# A nanobody against a Leptospiraceae HPt domain-containing protein

The target is an HPt domain-containing protein from a Leptospiraceae bacterium: MQPDEPLNYSAITELADGDVAFLKEFIESMQTTLTDFDRDFRMHLLERNTEKLRAMVHNMKPTLEGFGMHSLTEHIRTARELAHAAHCDERQLRSSADDVRRAIAELKGYLRVKADGLP

The starting nanobody, numbered sequentially rather than by an antibody scheme: QVKLEESGGGSVQTGGSLRLTCAASGRTSSLKTMGWFRQAPGKEREFVSGIDLDTGSTGYADSVKGRFTISRDNAKNTVDLQMNSLKPEDTAIYYCAAALLLYPMARPRQYDYWGQGTQVTVSS

Co-folded model of the target and the binder:
Amino acid sequence: MQPDEPLNYSAITELADGDVAFLKEFIESMQTTLTDFDRDFRMHLLERNTEKLRAMVHNMKPTLEGFGMHSLTEHIRTARELAHAAHCDERQLRSSADDVRRAIAELKGYLRVKADGLP
Amino acid sequence: QVKLEESGGGSVQTGGSLRLTCAASGRTSSLKTMGWFRQAPGKEREFVSGIDLDTGSTGYADSVKGRFTISRDNAKNTVDLQMNSLKPEDTAIYYCAAALLLYPMARPRQYDYWGQGTQVTVSS
């Protein structure tokens, strides 16, 4: 069984084109973006603010699609469906927010390992 | 690396106009966002305007909507801020910023590269 890659790392290295300093900068930028997205998503999800959820996911879409963050994308979709549901309780929203957080933690951990391996 | 250089700052009377330009050099093809922030004395740096370099989609702080216009020239790697109907409260150091990722456009900590800043002073 091959390990499941939580994002398309070759897309990042192709963008960097052998520039290690840039690769480090890009990984740091992505860490920051993922951290801020997690906090904002959880806040707006628990508030059931579907307008803000739509807007923030729209802005994140190039990152999600461009770097193959499929697990995170699916968890975002599921959480947003719960936020539109008439009878979804707060426990279900918290559980869905936790799934998004875990997917983000996996991405951040993966990127940290890649960054630690750079000269 | 990306280097940002602002120009066009200066002094103007209330109701006047200024045009700021930010020139990016270096690894500019990797940039997704450029924008303008400003900082008045004793205040936090605040978002003014930003632009998605791929689509041209723009964002503005409420305090400048209708008065300021951001535009880009991808061939020249420049972003301009046209500032009309200037008010004394627009007085600040204006910073160009650029980001490798689009989200979030309005938060300073998401911007990877910053210019040195250019002073804009609006007198009454």
């Amino acid at each position: 069984m091959q390990p499941d890659e939580p994002l398309n790392y070759s897309a990042i290295t192709e963008l960097a084109d052998g520039d290690v300093a840039f690769l480090k900068e890009f990984i740091e930028s992505m860490q920051t973006t993922l951290t801020d997205f997690d906090r904002d998503f959880r806040m707006h999800l628990l508030e059931r603010n579907t307008e803000k959820l739509r807007a923030m996911v729209h802005n994140m879409k190039p990152t999600l699609e461009g770097f193959g963050m499929h697990s995170l994308t699916e968890h975002i979709r599921t959480a947003r469906e719960l936020a539109h549901a008439a009878h979804c309780d707060e426990r279900q929203l918290r559980s869905s927010a936790d799934d998004v957080r875990r997917a983000i933690a996996e991405l951040k951990g993966y990127l940290r390992v890649k960054a630690d391996g750079l000269p | 690396q990306v280097k940002l250089e602002e120009s066009g700052g200066g002094s103007v009377q209330t109701g006047g106009s200024l045009r700021l330009t930010c020139a990016a050099s270096g690894r500019t093809s990797s940039l997704k966002t450029m924008g303008w922030f400003r900082q008045a004395p004793g205040k936090e740096r605040e978002f003014v305007s930003g632009i998605d370099l791929d689509t041209g989609s723009t964002g503005y702080a409420d305090s400048v909507k209708g008065r300021f216009t951001i535009s880009r020239d991808n061939a020249k790697n420049t972003v301009d801020l046209q500032m009309n109907s200037l008010k004394p409260e627009d007085t600040a150091i204006y910073y160009c910023a650029a980001a490798l990722l689009l989200y979030p456009m309005a938060r300073p900590r998401q911007y990877d590269y910053w210019g040195q800043g250019t002073q804009v002073t609006v007198s009454s």

Every structure and outcome here comes from prediction, and none from experiment.

## The CDR3 and CDR1 loops

Trial 1 puts L102Q+Y103Q+R107I into the binder's CDR3, and predicted binding is sharply reduced from the starting design, our baseline. Binder Y103 lies against target D36, F37, D40, M56, N59 and M60 and hydrogen-bonds to D40 and T33; glutamine keeps only a bond to T33. Q102 merely grazes target N59, and I107 gives up the salt bridge to target D40. Any of these losses could contribute.

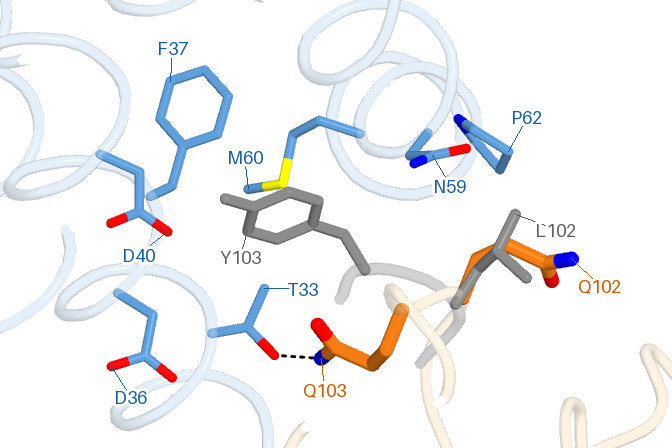
Y103Q and L102Q near target T33, F37, D40 and N59, with old side chains gray, new ones orange and target residues blue. The close-ups each come from a single predicted structure, whose polar contacts are dashed; the text follows the consensus of the predictions, so the two can differ.

Trial 2 combines R27T in CDR1 with L101K+R109M in CDR3, and it scores far below the baseline. No reliable pose emerges, so we can only ask what is taken away. Binder R27 pairs with target D19 and hydrogen-bonds to the backbone of L15 and A16, while binder R109 pairs with target D36. The lysine also brings a charge to where L101 meets target F26, S29, M30 and T33, a largely nonpolar spot.

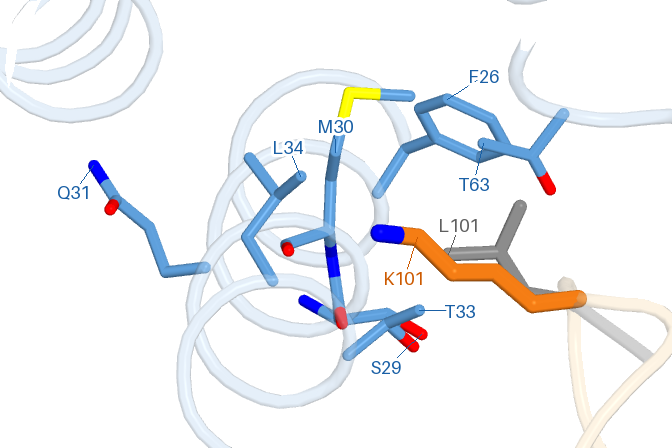
L101K, laid onto the earlier design's pose, near target F26, S29, M30 and T33.

With S30K alone, in CDR1, trial 3 sees predicted affinity fall steeply. The serine rests on target F22, and the lysine touches both F22 and L15. But binder R27 loses its bond to the target's L15 backbone and its packing on A16, and binder Y103 loses its backbone bond to target T33. The longer, positive side chain may be crowding R27.

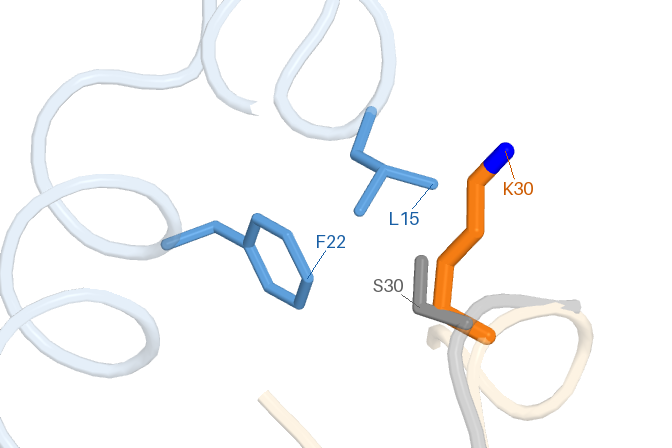
S30K beside target L15 and F22.

## The target surface from F22 to M60

Trial 4 tries L101G in CDR3, and computed binding goes down a long way. Glycine has no side chain to lay against target F26 and M30, and the model cannot place the binder with confidence. The leucine's nonpolar packing probably helps seat this loop.

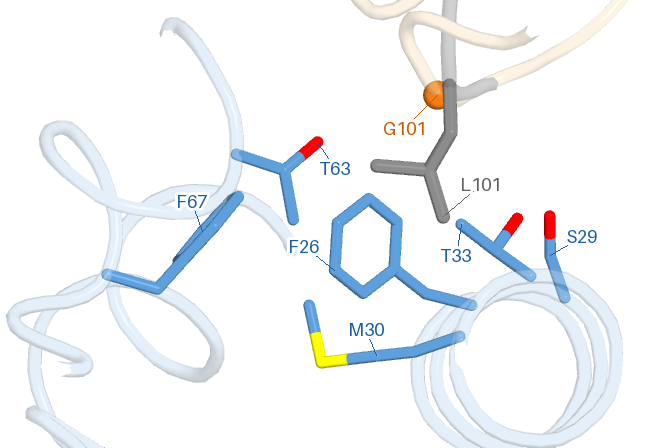
L101G, laid onto the earlier design's pose, near target F26, S29, M30 and T33.

Next door, L100V in trial 5 ranks far worse than the baseline. Binder L100 covers target F22, F26 and S29; with valine, the pose is uncertain. Valine is still hydrophobic, but it is shorter and branches next to the backbone, so it may not reach those aromatic rings.

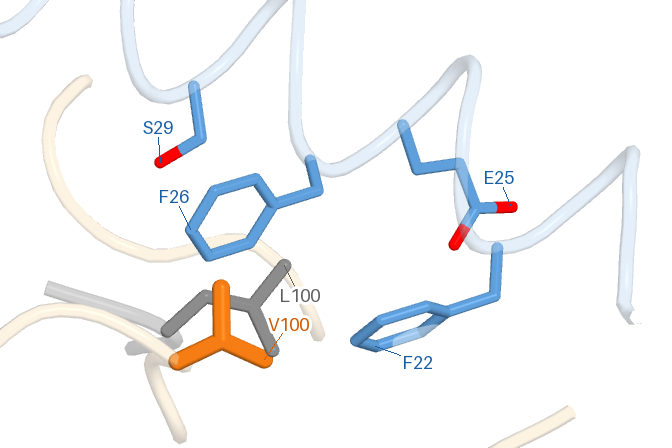
L100V with target F22, E25, F26 and S29.

In trial 6, the edit is Y103K, and predicted binding is greatly reduced. The tyrosine's broad contact with the target gives way to a hydrogen bond to S29, and binder Q110 loses its bond to target T33. You might expect lysine to pair with target D40, but it does not. A flexible, charged chain seems a poor substitute for a ring against target F37, M56 and M60.

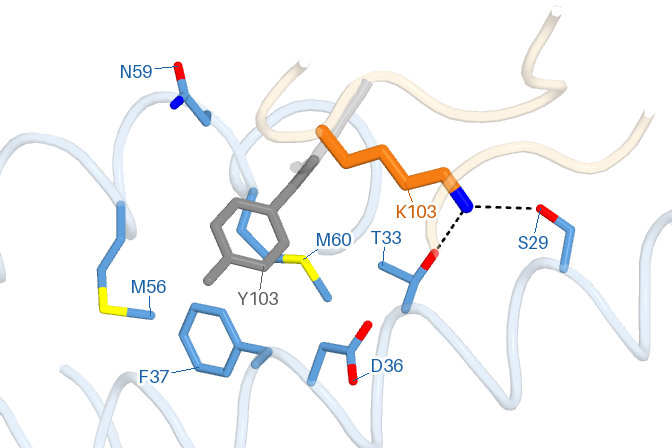
Y103K among target S29, T33, F37, M56 and M60.

R27S+L101I+Y103W, trial 7, scores well below the baseline and yields no dependable pose. Serine lacks the reach and charge that binder R27 offers target D19. Isoleucine reshapes the side chain facing target F26, and tryptophan adds bulk while removing the hydroxyl suited to target D40. We cannot separate these effects.

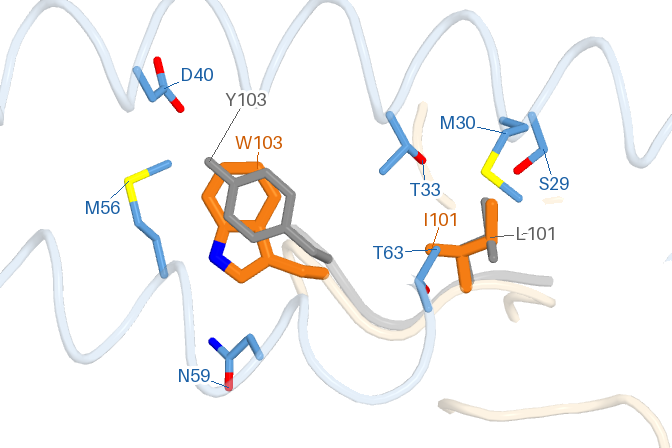
Y103W and L101I near target M30, T33, D40 and M56.

Trial 8 makes L102F+Y103F+Q110W, all in CDR3, and predicted affinity falls heavily. Again the binder's placement is unresolved. F103 keeps a ring but has no hydroxyl for target D40. Bulky rings also replace L102, which touches target N59, and Q110, which hydrogen-bonds to target T33. So the hydroxyl is only one suspect.

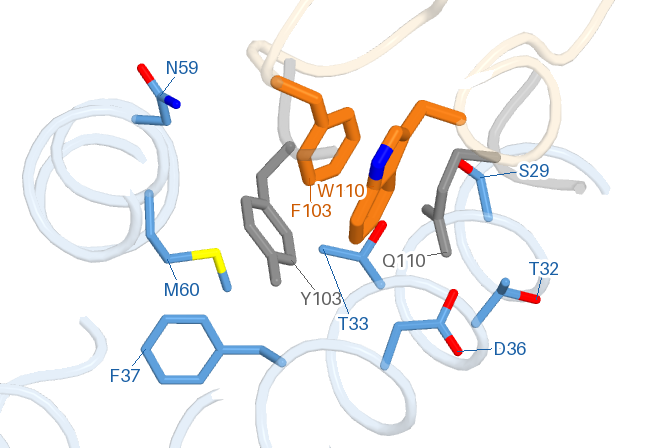
Y103F and Q110W near target T33, D36, F37 and N59.

## The side facing target E25 and S29

For L101I+L102E+D112E in trial 9, computed binding goes down. Binder I101 meets the same target residues as the leucine, and E112 keeps the aspartate's hydrogen bond to target S29. E102, though, only brushes target N59 and P62. Binder Y103 also loses its backbone bond to target T33 and its packing on N59, suggesting a shift in the loop.

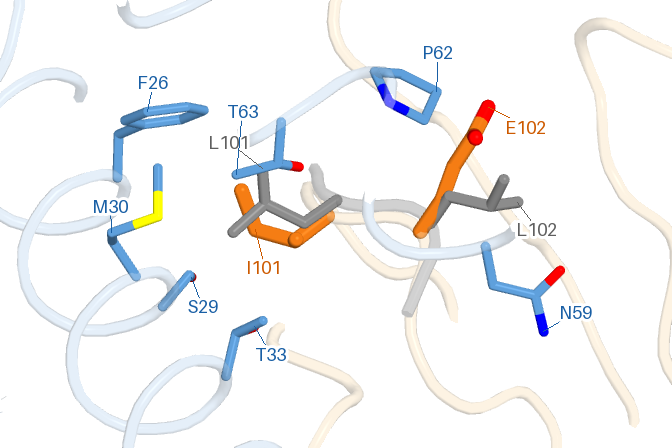
L101I and L102E with target F26, M30, N59 and P62.

Trial 10 makes the single CDR3 edit D112R, and predicted binding is improved. The aspartate's hydrogen bond to target S29 goes; the arginine lies against target E25 and, in the resulting model, forms a salt bridge with target E28. Reversing the charge beside these glutamates plausibly turns repulsion into attraction. This design becomes the baseline.

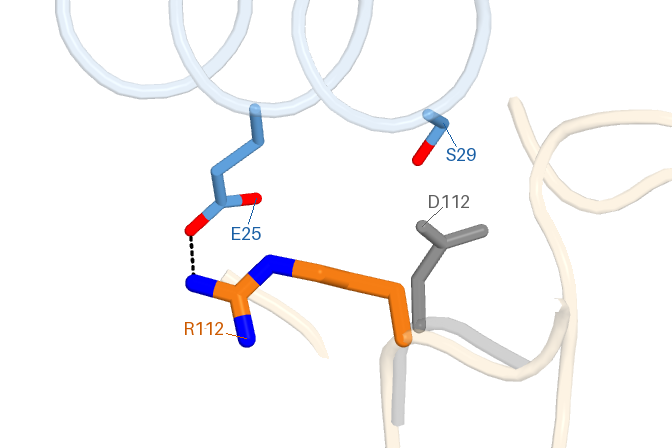
D112R beside target E25 and S29.

L101I by itself is trial 11, and it ranks worse than the new baseline. Both side chains pack on target F26, S29, M30 and T33, so the contacts do not explain the difference. Isoleucine branches closer to the backbone and may fit less comfortably.

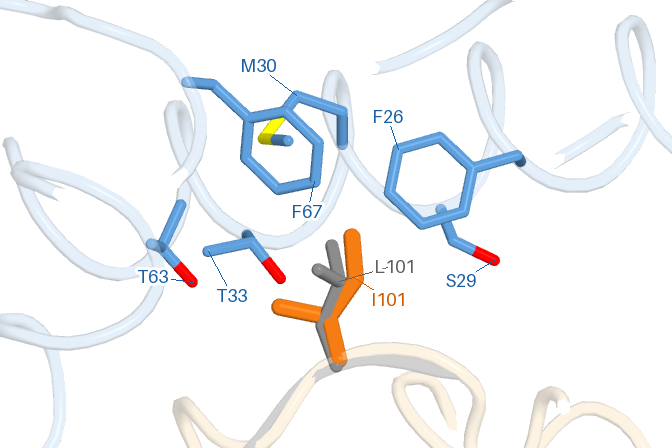
L101I against target F26, S29, M30 and T33.

## The middle of CDR3

Trial 12 brings together L101G+Y103M+R109I, and it scores far below the baseline, with no trustworthy pose. The edits remove the leucine from target F26 and M30, the tyrosine ring from target F37 and M60, and the arginine's salt bridge to target D36. L101G is already costly alone, so we learn little about its companions.

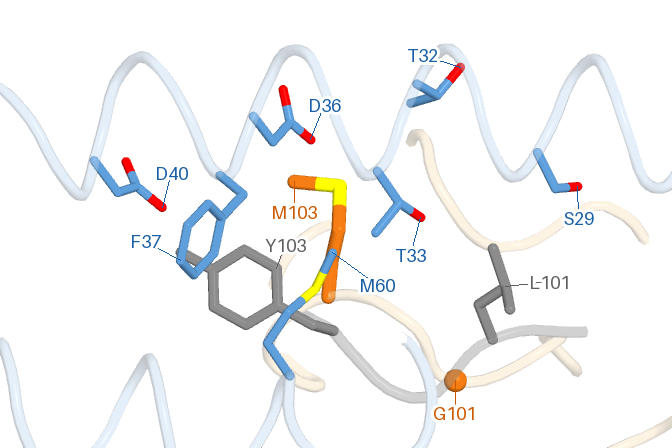
Y103M and L101G, laid onto the earlier design's pose, near target T33, F37, D40 and M60.

With A99G+L102R+P104S in trial 13, predicted affinity rises. Binder L102 by now barely reaches target N59, whereas the arginine packs on target P62. Neither G99 nor S104 makes a lasting contact, and the old proline only skims target D36. Binder Y103 gains a backbone hydrogen bond to target N59, although L101 lets go of target T33. Glycine and serine may let the loop settle differently, but no edit can take sole credit. All three join the baseline.

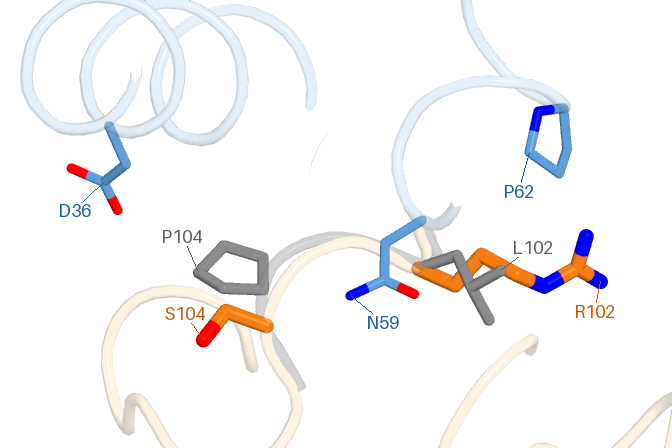
L102R and P104S near target D36, N59 and P62.

Trial 14 tries L101Y, and computed binding goes down sharply. The tyrosine keeps the leucine's packing on target F26, S29 and M30, reaches T63 and hydrogen-bonds to the F26 backbone. Meanwhile binder L100 loses contact with target E25. The ring may be too large to fit without disturbing its neighbor.

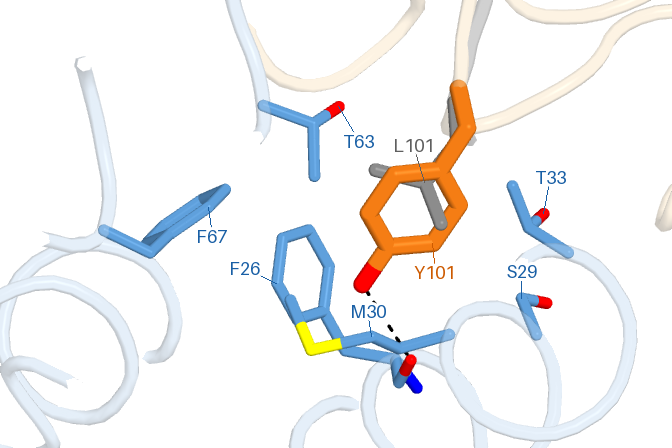
L101Y with target F26, S29, M30 and T63.

R27Q+L101W+Y113L, in trial 15, ranks much worse. Binder W101 extends to target T33, T63 and F67 and hydrogen-bonds to S29, and binder R112 gains a salt bridge with target E25. However, Q27 loses the arginine's bonds around target D19, and L113, in CDR3, loses the tyrosine's hold on target E25. Binder Y103 also drops its bond to target N59. The new contacts apparently cannot repay these losses.

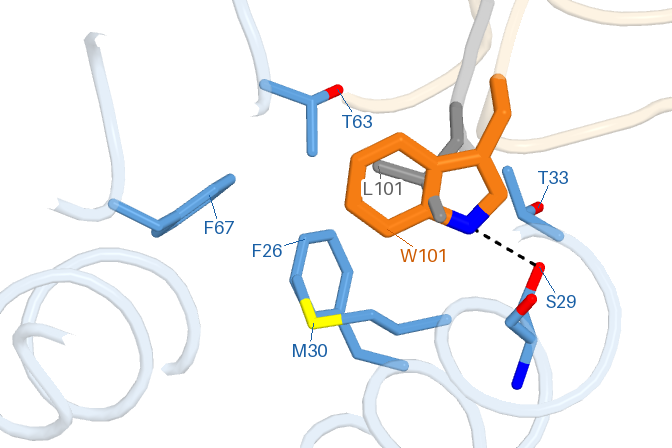
L101W among target F26, M30, T33, T63 and F67.

## The faces toward target F22 and D36

In trial 16, L100M+Y103R+Y113R leaves predicted binding greatly reduced and the pose undetermined. Methionine replaces the leucine on target F22 and F26, and arginines replace the tyrosines that hydrogen-bond to target D40 and E25. Those acids might seem to invite arginine, but in this combination charge does not appear to make up for the lost packing.

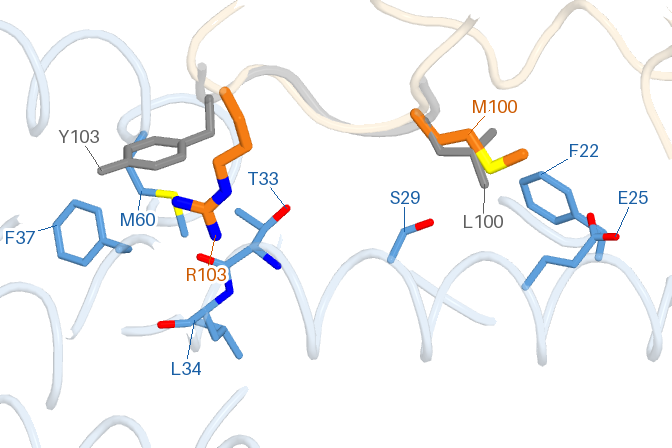
Y103R and L100M, laid onto the earlier design's pose, near target F22, E25, F37 and M60.

Trial 17, L100F+L101G+R112T, scores below the baseline. Binder F100 packs on target F22, F26 and S29 but not E25, G101 has no stable contact, and T112 forfeits the salt bridge to target E28. Binder R102 trades target P62 for a hydrogen bond to H58, and Y103 loses its bond to target N59. Notice that a pose survives despite L101G. The larger F100 may partly compensate, though the baseline has also changed.

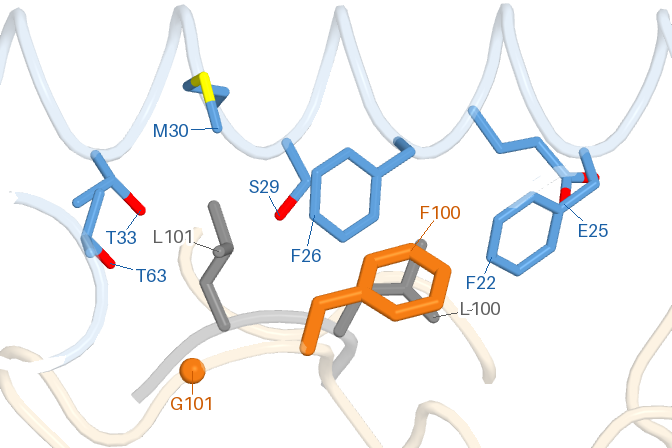
L100F and L101G near target F22, F26, S29 and M30.

Trial 18 pairs T33M in the binder's CDR1 with P108E+R109S in CDR3, and computed binding goes up. Binder positions 33 and 108 make no steady contact before or after. S109 exchanges the arginine's salt bridge to target D36, and its packing on T32 and D36, for a hydrogen bond to D36. Binder R107 now packs on that aspartate too. The smaller serine may make room for it, though the other edits could act through loop shape. All three are kept.

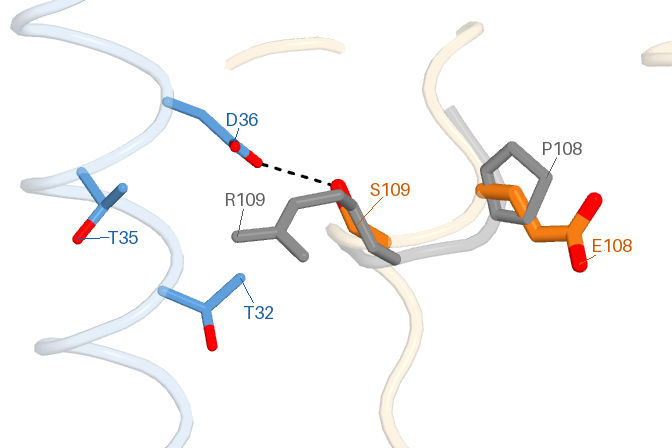
R109S and P108E near target T32, T35 and D36.

## What the target wants

The design from trial 18 is the best overall, and it ranks far better than the start, with a confidently predicted interface. It carries T33M+A99G+L102R+P104S+P108E+R109S+D112R.

Its sequence: QVKLEESGGGSVQTGGSLRLTCAASGRTSSLKMMGWFRQAPGKEREFVSGIDLDTGSTGYADSVKGRFTISRDNAKNTVDLQMNSLKPEDTAIYYCAAGLLRYSMARESQYRYWGQGTQVTVSS

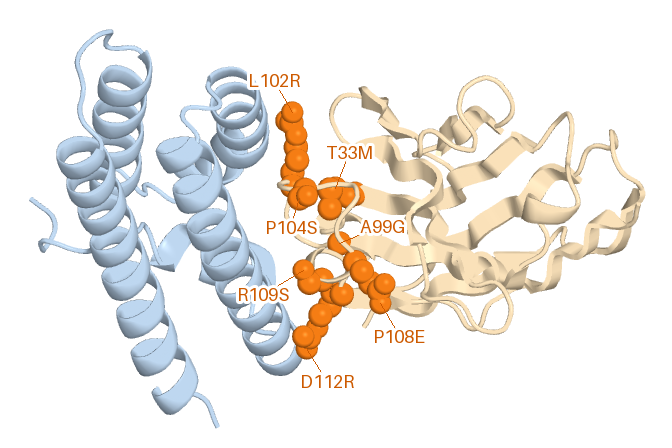
The final complex, with the target pale blue, the binder pale orange and side chains that differ from the start as orange spheres.

The predictions favor a nonpolar center with well-matched shapes. Keep leucine at binder positions 100 and 101, against target F22, F26 and M30. Keep tyrosine at 103, where it packs on target F37, M56 and M60 and hydrogen-bonds to D40.

Around that center, they favor positive and hydrogen-bonding side chains facing the target's acids. The clearest case is binder R112, beside target E25 and E28. Binder R27 pairs with target D19, R107 with D36 and D40, Y113 bonds to E25, and Q110 to T33 and D36, though none of these four is tested alone. R102 against target P62 and S109 at target D36 are likewise supported only in combination.

The predictions argue against valine at binder position 100, against glycine, isoleucine or tyrosine at 101, and against lysine at 30 or 103. Extra contacts and extra positive charge are not enough by themselves: the favored designs keep L100, L101 and Y103 seated and adjust the residues around them.